Nanobody mutations against a Clostridiaceae DUF4312 family protein

Target, a DUF4312 family protein from Clostridiaceae: MNEELLKEKTLSLTISSEGKTMEELYNSILLKLRKEVYAKAGGYLIQMVPLSFVVKDYHTEEKIEKFLLLFLPKKRVKYFLTAEITVKVKILNSIR

Starting nanobody binder, numbered sequentially rather than by an antibody scheme: EVQLVESGGGLVQAGGSLRLSCVASGIIDDLPLMAWYRQPPGNERDWVATIMDEITIYADSVKGRFTVSRDNAKNTLYLQMNSLEPEDTATYYCWDFFNGIWGQGTLVTVSS

Folding the sequences together gives this model.
Amino acid sequence: MNEELLKEKTLSLTISSEGKTMEELYNSILLKLRKEVYAKAGGYLIQMVPLSFVVKDYHTEEKIEKFLLLFLPKKRVKYFLTAEITVKVKILNSIR
Amino acid sequence: EVQLVESGGGLVQAGGSLRLSCVASGIIDDLPLMAWYRQPPGNERDWVATIMDEITIYADSVKGRFTVSRDNAKNTLYLQMNSLEPEDTATYYCWDFFNGIWGQGTLVTVSS
């Protein structure tokens, strides 16, 4: 394989997302990160290695939802995260 | 390849304390976002606590009893569990966000 076909880049990206659980939040952040890396990579992404993760904003919103019976209120929490994430990526520009 | 290995589980009486460790090994850069999960017998895996950068976040069921911390020089994540209750009985798993990997788990049994 030609060395010009395999590149390394360092990308720094700001990703914002939300989720009703921490798992949803994590998965949404990861999905958005992968999409942005793919868009900026200019090739086929082989590897993504984390270098840093800096929290720019984290907060929650809490709401109490009244349920069919007013005696059983439901507490709803939504998690918000904005992070600056730096990754090193290995990219294959052309398979020819 | 990164591996996560949990340790520190065991049998403890209600009201007791345990400290779990999760050691990350292999090709390690920073692991800025890690979490603890637990799976009670016969149930789904539940989120326990997260550390991201300098922020720690806890599930309501463990707030004030559990403390997550880490030592980046040793690539180790800790979970200090105090005032343990029988409902805390579970296999505890360490999780790393960037690599998407889980440890094999460590069993905590809290007897009444």
């Amino acid at each position: 394989m030609n060395e010009e076909l395999l590149k390394e880049k360092t990308l720094s990206l700001t990703i914002s997302s939300e989720g009703k659980t921490m798992e949803e939040l994590y998965n949404s952040i990861l999905l958005k990160l992968r999409k942005e890396v793919y868009a900026k990579a200019g090739g086929y992404l082989i590897q993504m290695v984390p270098l840093s993760f800096v929290v720019k904003d984290y907060h929650t919103e809490e709401k109490i939802e009244k349920f069919l019976l007013l005696f059983l209120p439901k507490k709803r929490v939504k998690y918000f995260l904005t992070a600056e994430i730096t990754v090193k990526v290995k990219i294959l520009n052309s398979i020819r | 390849e990164v591996q996560l290995v949990e340790s520190g589980g065991g049998l403890v009486q209600a009201g007791g304390s345990l400290r779990l460790s999760c050691v990350a090994s292999g090709i390690i850069d920073d692991l800025p976002l890690m979490a603890w999960y637990r799976q009670p017998p016969g149930n789904e895996r539940d989120w326990v606590a997260t550390i991201m950068d300098e922020i720690t976040i806890y599930a309501d069921s463990v707030k004030g009893r559990f403390t997550v911390s880490r030592d980046n020089a040793k690539n180790t994540l800790y979970l200090q569990m105090n005032s343990l209750e029988p409902e805390d009985t579970a296999t505890y798993y360490c999780w790393d966000f960037f690599n998407g990997i889980w440890g094999q788990g460590t069993l905590v049994t809290v007897s009444s």

All structures and effects here were computed, and none was confirmed by experiment.

Predicted binding by the p.Ile55Val mutant resembled that of the starting design, which remained the best design so far. In the binder's CDR2 loop, Ile55 had rested against target Val55 and Tyr58, whereas the shorter valine reached only Val55. Binder Met52 also picked up target Val55, and binder Asp53 lost its hydrogen bond to that residue's backbone. These small changes may have offset one another.

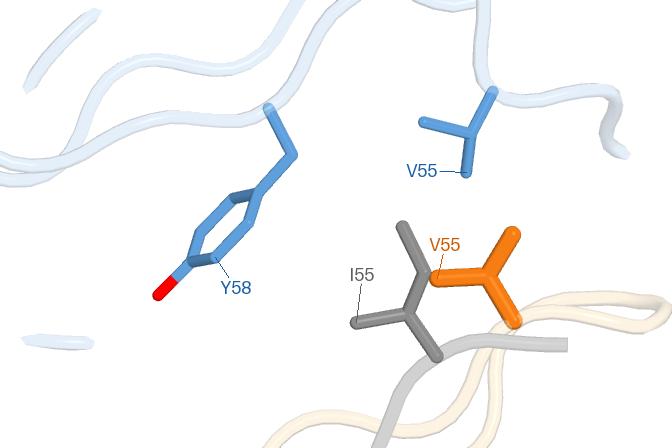
Binder p.Ile55Val beside target Val55 and Tyr58, with the old side chain gray, the new one orange and target residues blue. Dashes in these pictures mark polar contacts in a single prediction; the description keeps to bonds found in a majority of the models.

The next mutant combined p.Asp29Glu, p.Thr50Asp and p.Phe97Ser, and predicted binding declined sharply. Binder Asp29 in CDR1 had only grazed the target, but Thr50 in CDR2 had touched target Met22 and hydrogen-bonded to Tyr26, and Phe97 in CDR3 had covered target Tyr26, Ile29 and Leu30. The mutant could not be placed reliably. A charge and a small polar group both plausibly suited this greasy surface poorly.

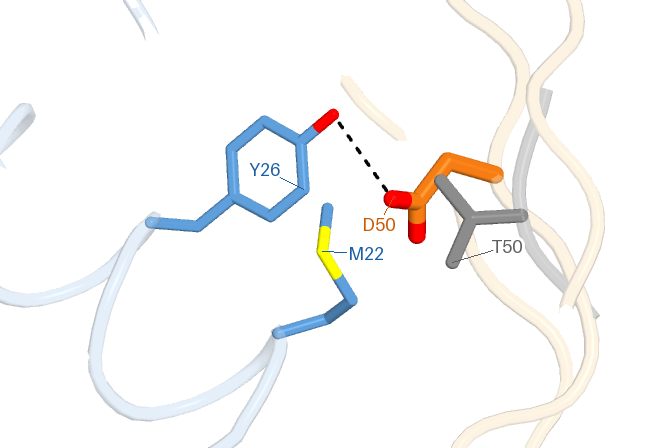
Binder p.Thr50Asp with target Met22 and Tyr26.

With p.Asp53Ser, p.Ile57Thr and p.Phe98Leu, the binder's modelled hold loosened greatly. In CDR2, Asp53 had bonded to the backbone of target Val55, and Ile57 had leaned on target Met22 and Tyr58. Phe98 in CDR3 had nestled among target Pro50, Phe53 and Ile85. All the replacements were smaller and may have left gaps, though no dependable complex emerged to show this.

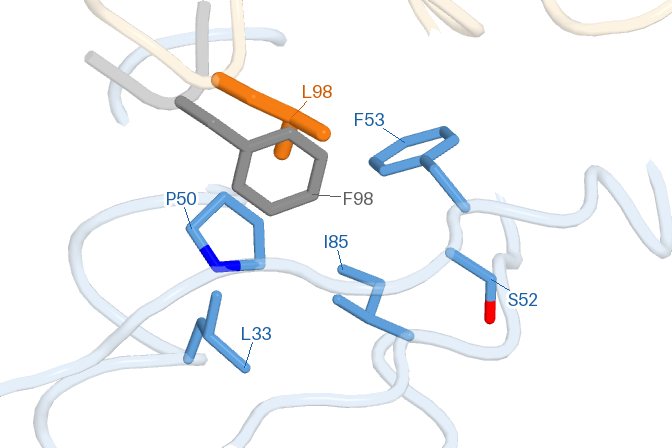
Binder p.Phe98Leu among target Leu33, Pro50, Phe53 and Ile85.

The mutant carrying p.Asp30Gly, p.Ile55Leu and p.Phe98Lys looked, in prediction, like a much worse binder than the best design so far. Its position on the target was uncertain. Binder Asp30 in CDR1 had merely brushed target Leu51, and leucine kept position 55 nonpolar. The likeliest culprit, though not isolated, was the charged lysine facing Phe98's hydrophobic site.

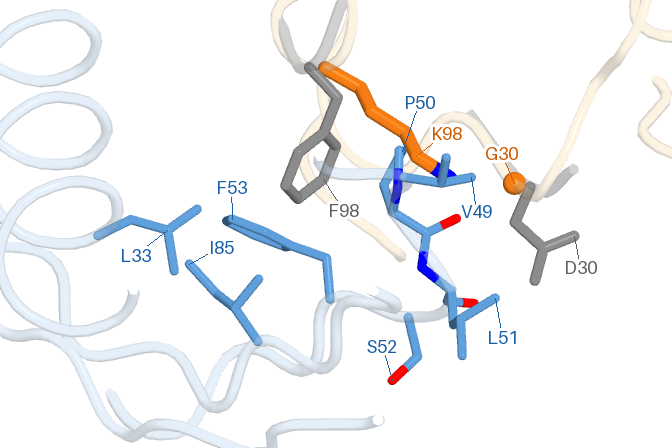
Binder p.Phe98Lys and p.Asp30Gly, laid onto the earlier design's pose, with target Pro50, Leu51, Phe53 and Ile85.

Computed binding by the p.Asp30Ser, p.Leu33Arg and p.Phe98Tyr mutant fell far behind that of the best design so far, and no trustworthy arrangement was found. Binder Leu33 in CDR1 had lain against the rings of target Tyr26 and Phe53. Arginine brought a charge to that spot, while tyrosine added a hydroxyl to the ring at 98. Either could have been costly to bury, and probably mattered more than the change at peripheral position 30.

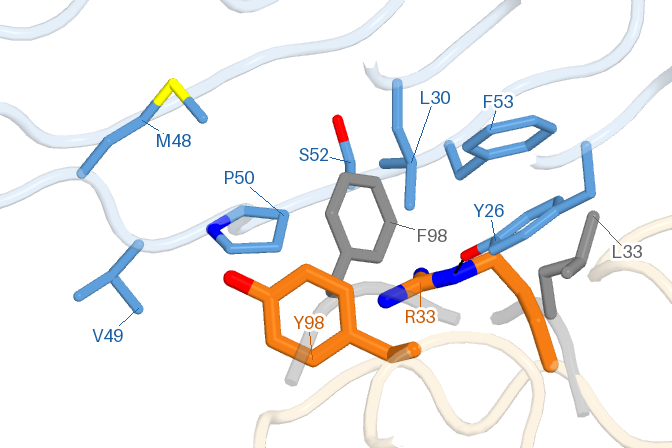
Binder p.Phe98Tyr and p.Leu33Arg near target Tyr26, Pro50 and Phe53.

A single mutation, p.Asp29Trp, left predicted binding essentially unchanged and was not kept. Binder Asp29 had skimmed target Val49, Pro50 and Leu51, and the tryptophan settled against Pro50. Aromatic rings often pair well with proline, but this contact at the rim apparently added little.

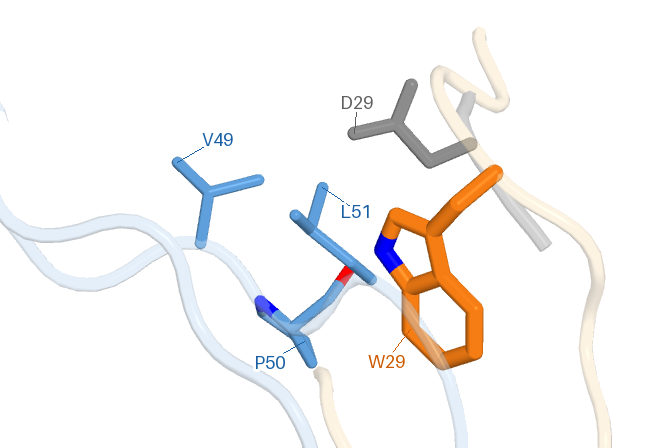
Binder p.Asp29Trp beside target Val49, Pro50 and Leu51.

With p.Pro32Asn, p.Thr50Tyr and p.Met52Gln, the computed grip on the target became far weaker. Binder Pro32 in CDR1 had touched target Phe53, and Met52 had reached target Tyr58 and Leu81. Polar amides replaced both, and a bulky ring replaced the compact Thr50 beside target Tyr26. Lost hydrophobic contact or crowding could have been responsible, but the modelled complex was too uncertain to say.

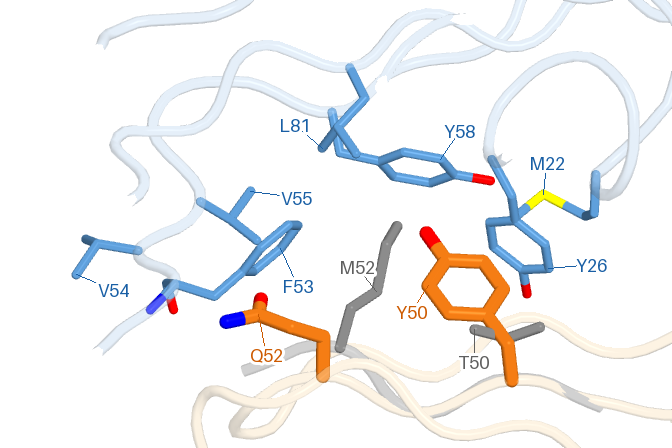
Binder p.Met52Gln and p.Thr50Tyr, laid onto the earlier design's pose, with target Met22, Tyr26, Tyr58 and Leu81.

The p.Pro32Ile, p.Leu33Tyr and p.Phe98Leu mutant was predicted to be a worse binder than the best design so far. All the original side chains had met target Phe53. Their replacements were largely hydrophobic, yet gave no convincing placement, which suggested that shape mattered around this ring as well as greasiness.

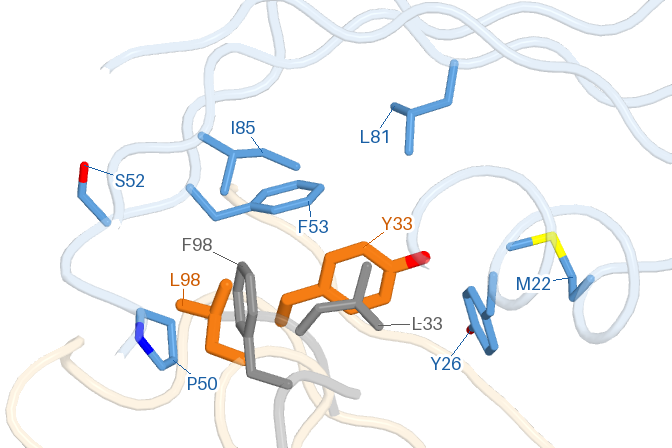
Binder p.Phe98Leu and p.Leu33Tyr near target Tyr26, Pro50, Phe53 and Ile85.

Modelled binding by the p.Phe97Arg mutant trailed that of the best design so far. This mutation alone was enough to leave the binder without a reliable position. Phe97 had spread over Tyr26, Ile29 and Leu30 on a target helix, where a flexible, charged arginine was presumably a poor substitute for a flat nonpolar ring.

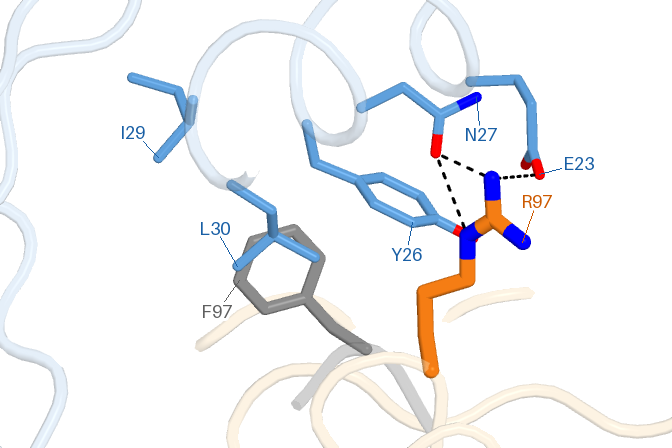
Binder p.Phe97Arg with target Glu23, Tyr26, Ile29 and Leu30.

The binder next received p.Asp30Glu, p.Leu33Tyr and p.Ala35Leu, and the predicted outcome was a steep decline. Each mutation enlarged a CDR1 side chain. Binder Leu33 already touched target Tyr26 and Ala35 lay just at its edge, so crowding there was plausible, although no credible complex was available to check.

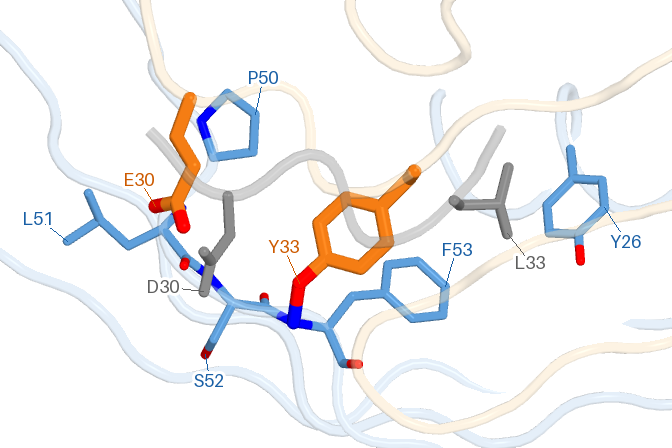
Binder p.Leu33Tyr and p.Asp30Glu near target Tyr26, Leu51 and Phe53.

With p.Met52Phe, the binder's expected hold loosened, and its placement became uncertain. Binder Met52 had extended to Tyr58 and Leu81 on the target's strands. Phenylalanine was just as nonpolar, so the site seemed to prefer a slim chain that could bend over a broad, rigid ring.

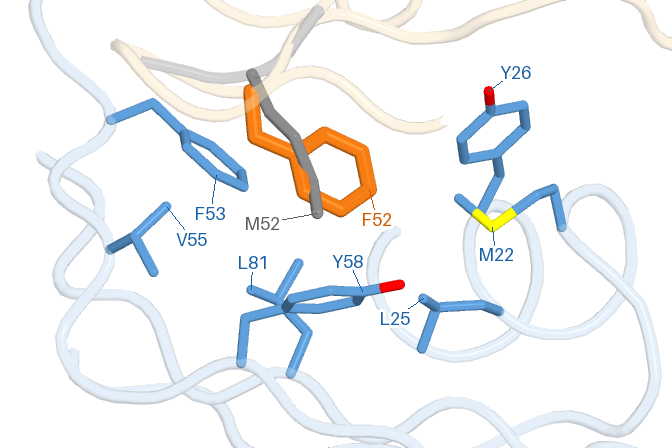
Binder p.Met52Phe among target Phe53, Val55, Tyr58 and Leu81.

The p.Pro32Leu mutant looked like a far better binder in prediction, and it became the best design so far. Binder Pro32 had touched target Phe53, whereas leucine lay along target Pro50 and Ser52. Binder Asp29 now also pressed on Pro50, and binder Met52 gained target Phe53 and Val55. Leucine's longer reach, perhaps helped by freeing the CDR1 backbone from proline's ring, seemed to seat both loops more closely against the target's strands.

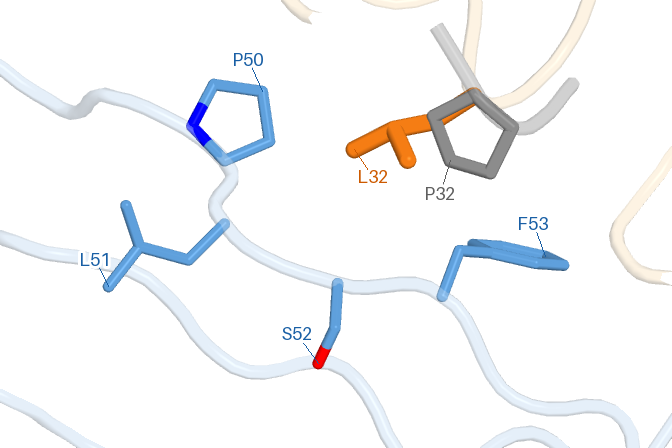
Binder p.Pro32Leu along target Pro50, Leu51, Ser52 and Phe53.

On this Leu32 background, predicted binding by the p.Phe98Glu mutant lagged far behind that of the best design so far, with no reliable complex. Target Pro50, Phe53 and Ile85, which had surrounded binder Phe98, offered nothing to balance a negative charge. Together with the earlier mutants containing lysine, leucine or tyrosine here, this pointed to a preference for the plain aromatic ring.

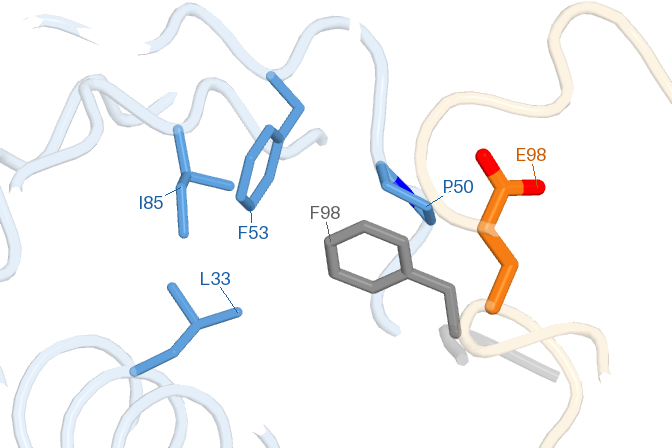
Binder p.Phe98Glu, laid onto the earlier design's pose, with target Leu33, Pro50, Phe53 and Ile85.

Another mutant joined p.Leu32Arg, p.Thr50Phe and p.Ile55Leu, and computed binding dropped heavily. It had no well-defined position on the target. Arginine displaced the binder leucine lying on target Pro50 and Ser52, and phenylalanine added bulk while removing the hydroxyl that had bonded to target Tyr26. Either seemed more disruptive than the modest reshaping of binder Ile55 beside target Val55.

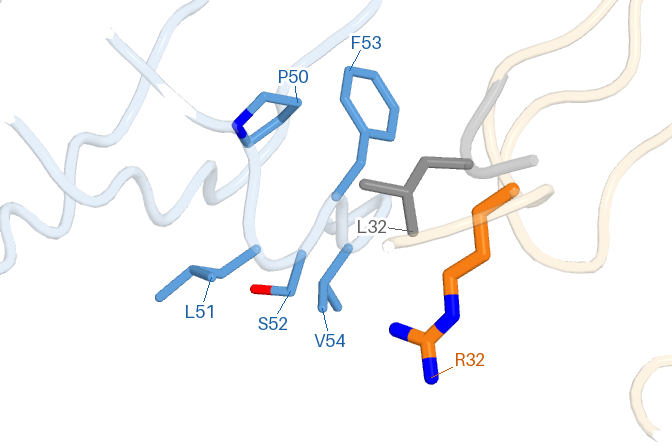
Binder p.Leu32Arg beside target Pro50, Leu51, Ser52 and Phe53.

With p.Ile57Met, the modelled hold on the target slackened greatly. In the best design so far, binder Ile57 touched only target Tyr58, and methionine reached Met22 as well. However, Tyr37 in the binder's framework lost a hydrogen bond to target Glu23. The longer, floppier side chain may have disturbed the fit, but the contacts did not explain so large a drop.

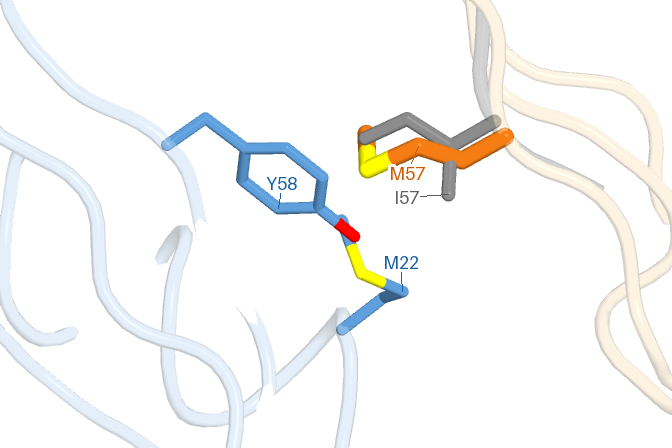
Binder p.Ile57Met with target Met22 and Tyr58.

The p.Leu32Val, p.Asp53Thr and p.Ile55Val mutant was expected to bind less well than the best design so far. Binder Val32 touched target Pro50, Leu51 and Ser52, and binder Val55 still met target Val55. Thr53, however, hydrogen-bonded to the backbone of target Phe53, where Asp53 had bonded to that of Val55. The binder also lost the contacts of Asp29 with target Pro50 and Met52 with Tyr58, and the bond from Tyr37 to Glu23, while its Asp60 neared the like-charged target Glu62. The new bonding apparently failed to repay these costs.

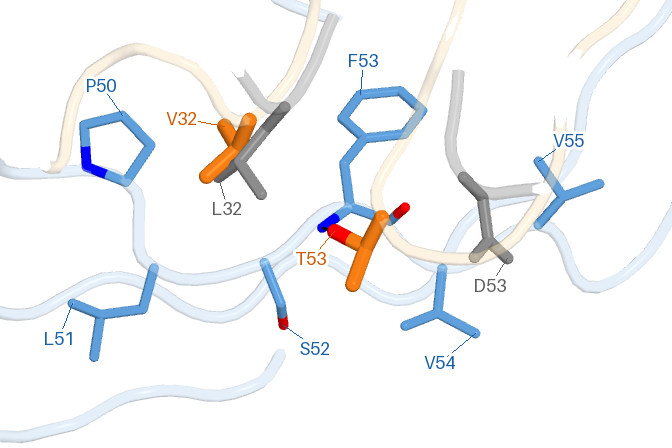
Binder p.Leu32Val and p.Asp53Thr along target Pro50 to Val55.

Predicted binding by the p.Asp29Asn, p.Leu32Ile and p.Phe98Pro mutant was far below that of the best design so far. All the original residues had touched target Pro50, and no secure placement survived. The changes at 29 and 32 were chemically mild, whereas proline removed Phe98's ring and constrained the CDR3 backbone, making it the main suspect.

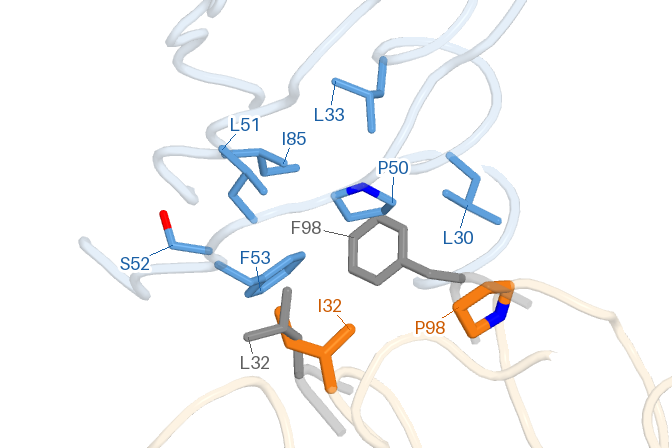
Binder p.Leu32Ile and p.Phe98Pro near target Pro50, Ser52, Phe53 and Ile85.

The binder was then given p.Asp29Ser, p.Asp30Gly and p.Ile57Pro. Predicted binding improved, and this mutant became the best design so far. Ser29 only grazed target Pro50, which Asp29 had pressed against, and position 30 made no lasting contact before or after. Pro57 kept isoleucine's contact with target Tyr58, and framework Trp47 gained target Tyr79. A compact, rigid proline may have steadied CDR2, or shedding negative charge may have helped CDR1, but the contributions could not be separated.

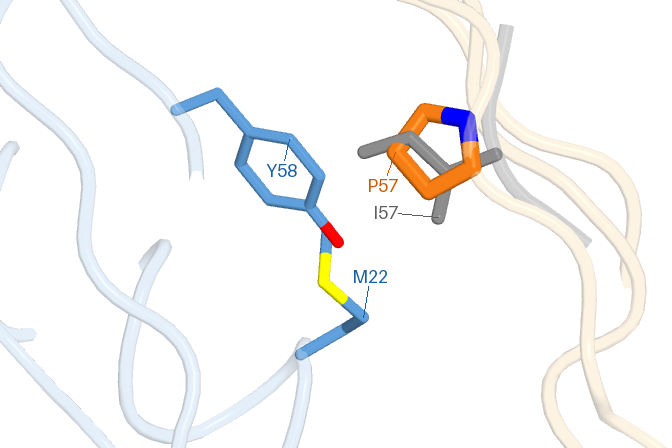
Binder p.Ile57Pro with target Met22 and Tyr58.

With p.Leu32Arg, p.Leu33Gly and p.Met52Thr added to that design, the predicted hold loosened greatly, and the binder shifted on the target. Arg32 bonded to the backbone of target Leu51 but left Pro50. Gly33 lost target Tyr26 and scarcely reached Phe53, while Thr52 kept target Phe53 and Val55 but fell short of Tyr58 and Leu81. Binder Trp47 also left target Tyr79, and Thr50 left Met22. New backbone hydrogen bonds from binder Tyr37 and Asp53 apparently could not make up for the thinned hydrophobic core.

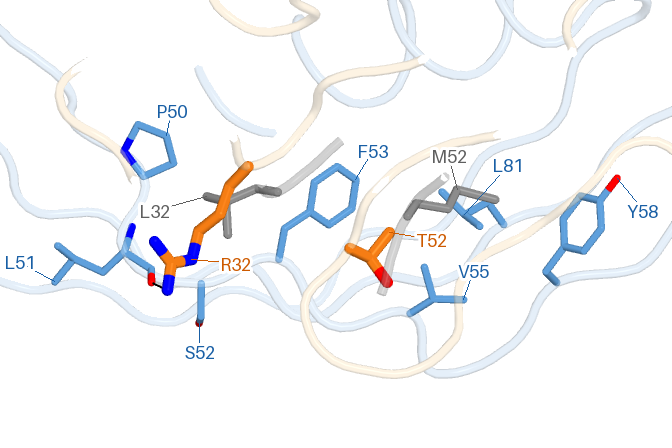
Binder p.Leu32Arg and p.Met52Thr with target Leu51, Phe53, Val55, Tyr58 and Leu81.

The best design overall carried p.Asp29Ser, p.Asp30Gly, p.Pro32Leu and p.Ile57Pro. It was predicted to bind far better than the starting nanobody, with moderate confidence in the modelled interface.

Final binder: EVQLVESGGGLVQAGGSLRLSCVASGIISGLLLMAWYRQPPGNERDWVATIMDEITPYADSVKGRFTVSRDNAKNTLYLQMNSLEPEDTATYYCWDFFNGIWGQGTLVTVSS

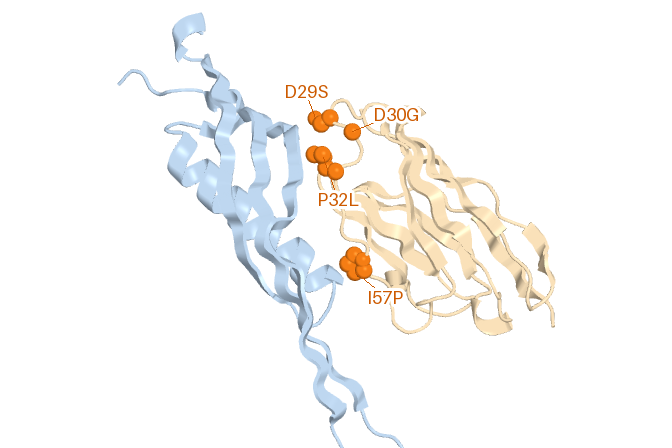
The whole final complex, with the target pale blue, the binder pale orange and side chains that differ from the start as orange spheres.

The predictions favored a binder that covered the target's hydrophobic face with closely fitting nonpolar side chains. On the binder, that meant leucine at 32 along target Pro50 to Ser52, the clearest single gain, and phenylalanines at 97, over target Tyr26 and Leu30, and at 98, against target Pro50, Phe53 and Ile85. Flexible methionine was preferred at 52, spanning target Phe53, Val55, Tyr58 and Leu81. Binder Leu33 and the small, hydrogen-bonding Thr50 also appeared worth keeping beside target Tyr26, although neither was changed alone. Next to target Tyr58, position 57 suited a compact isoleucine or proline.

Binder Asp53 bonded to the backbone of target Val55. Unmutated binder residues completed the interface: Trp95 on target Tyr26, Trp47 on Met22 and Tyr79, Tyr37 bonded to Glu23, and Asp60 in a salt bridge with Lys75. Binder positions 29 and 30 appeared permissive, and 55 tolerated valine. The predictions argued against charges at 97 or 98, a ring at 52, methionine at 57 and, less directly, shrinking or enlarging the side chains around target Tyr26 and Phe53.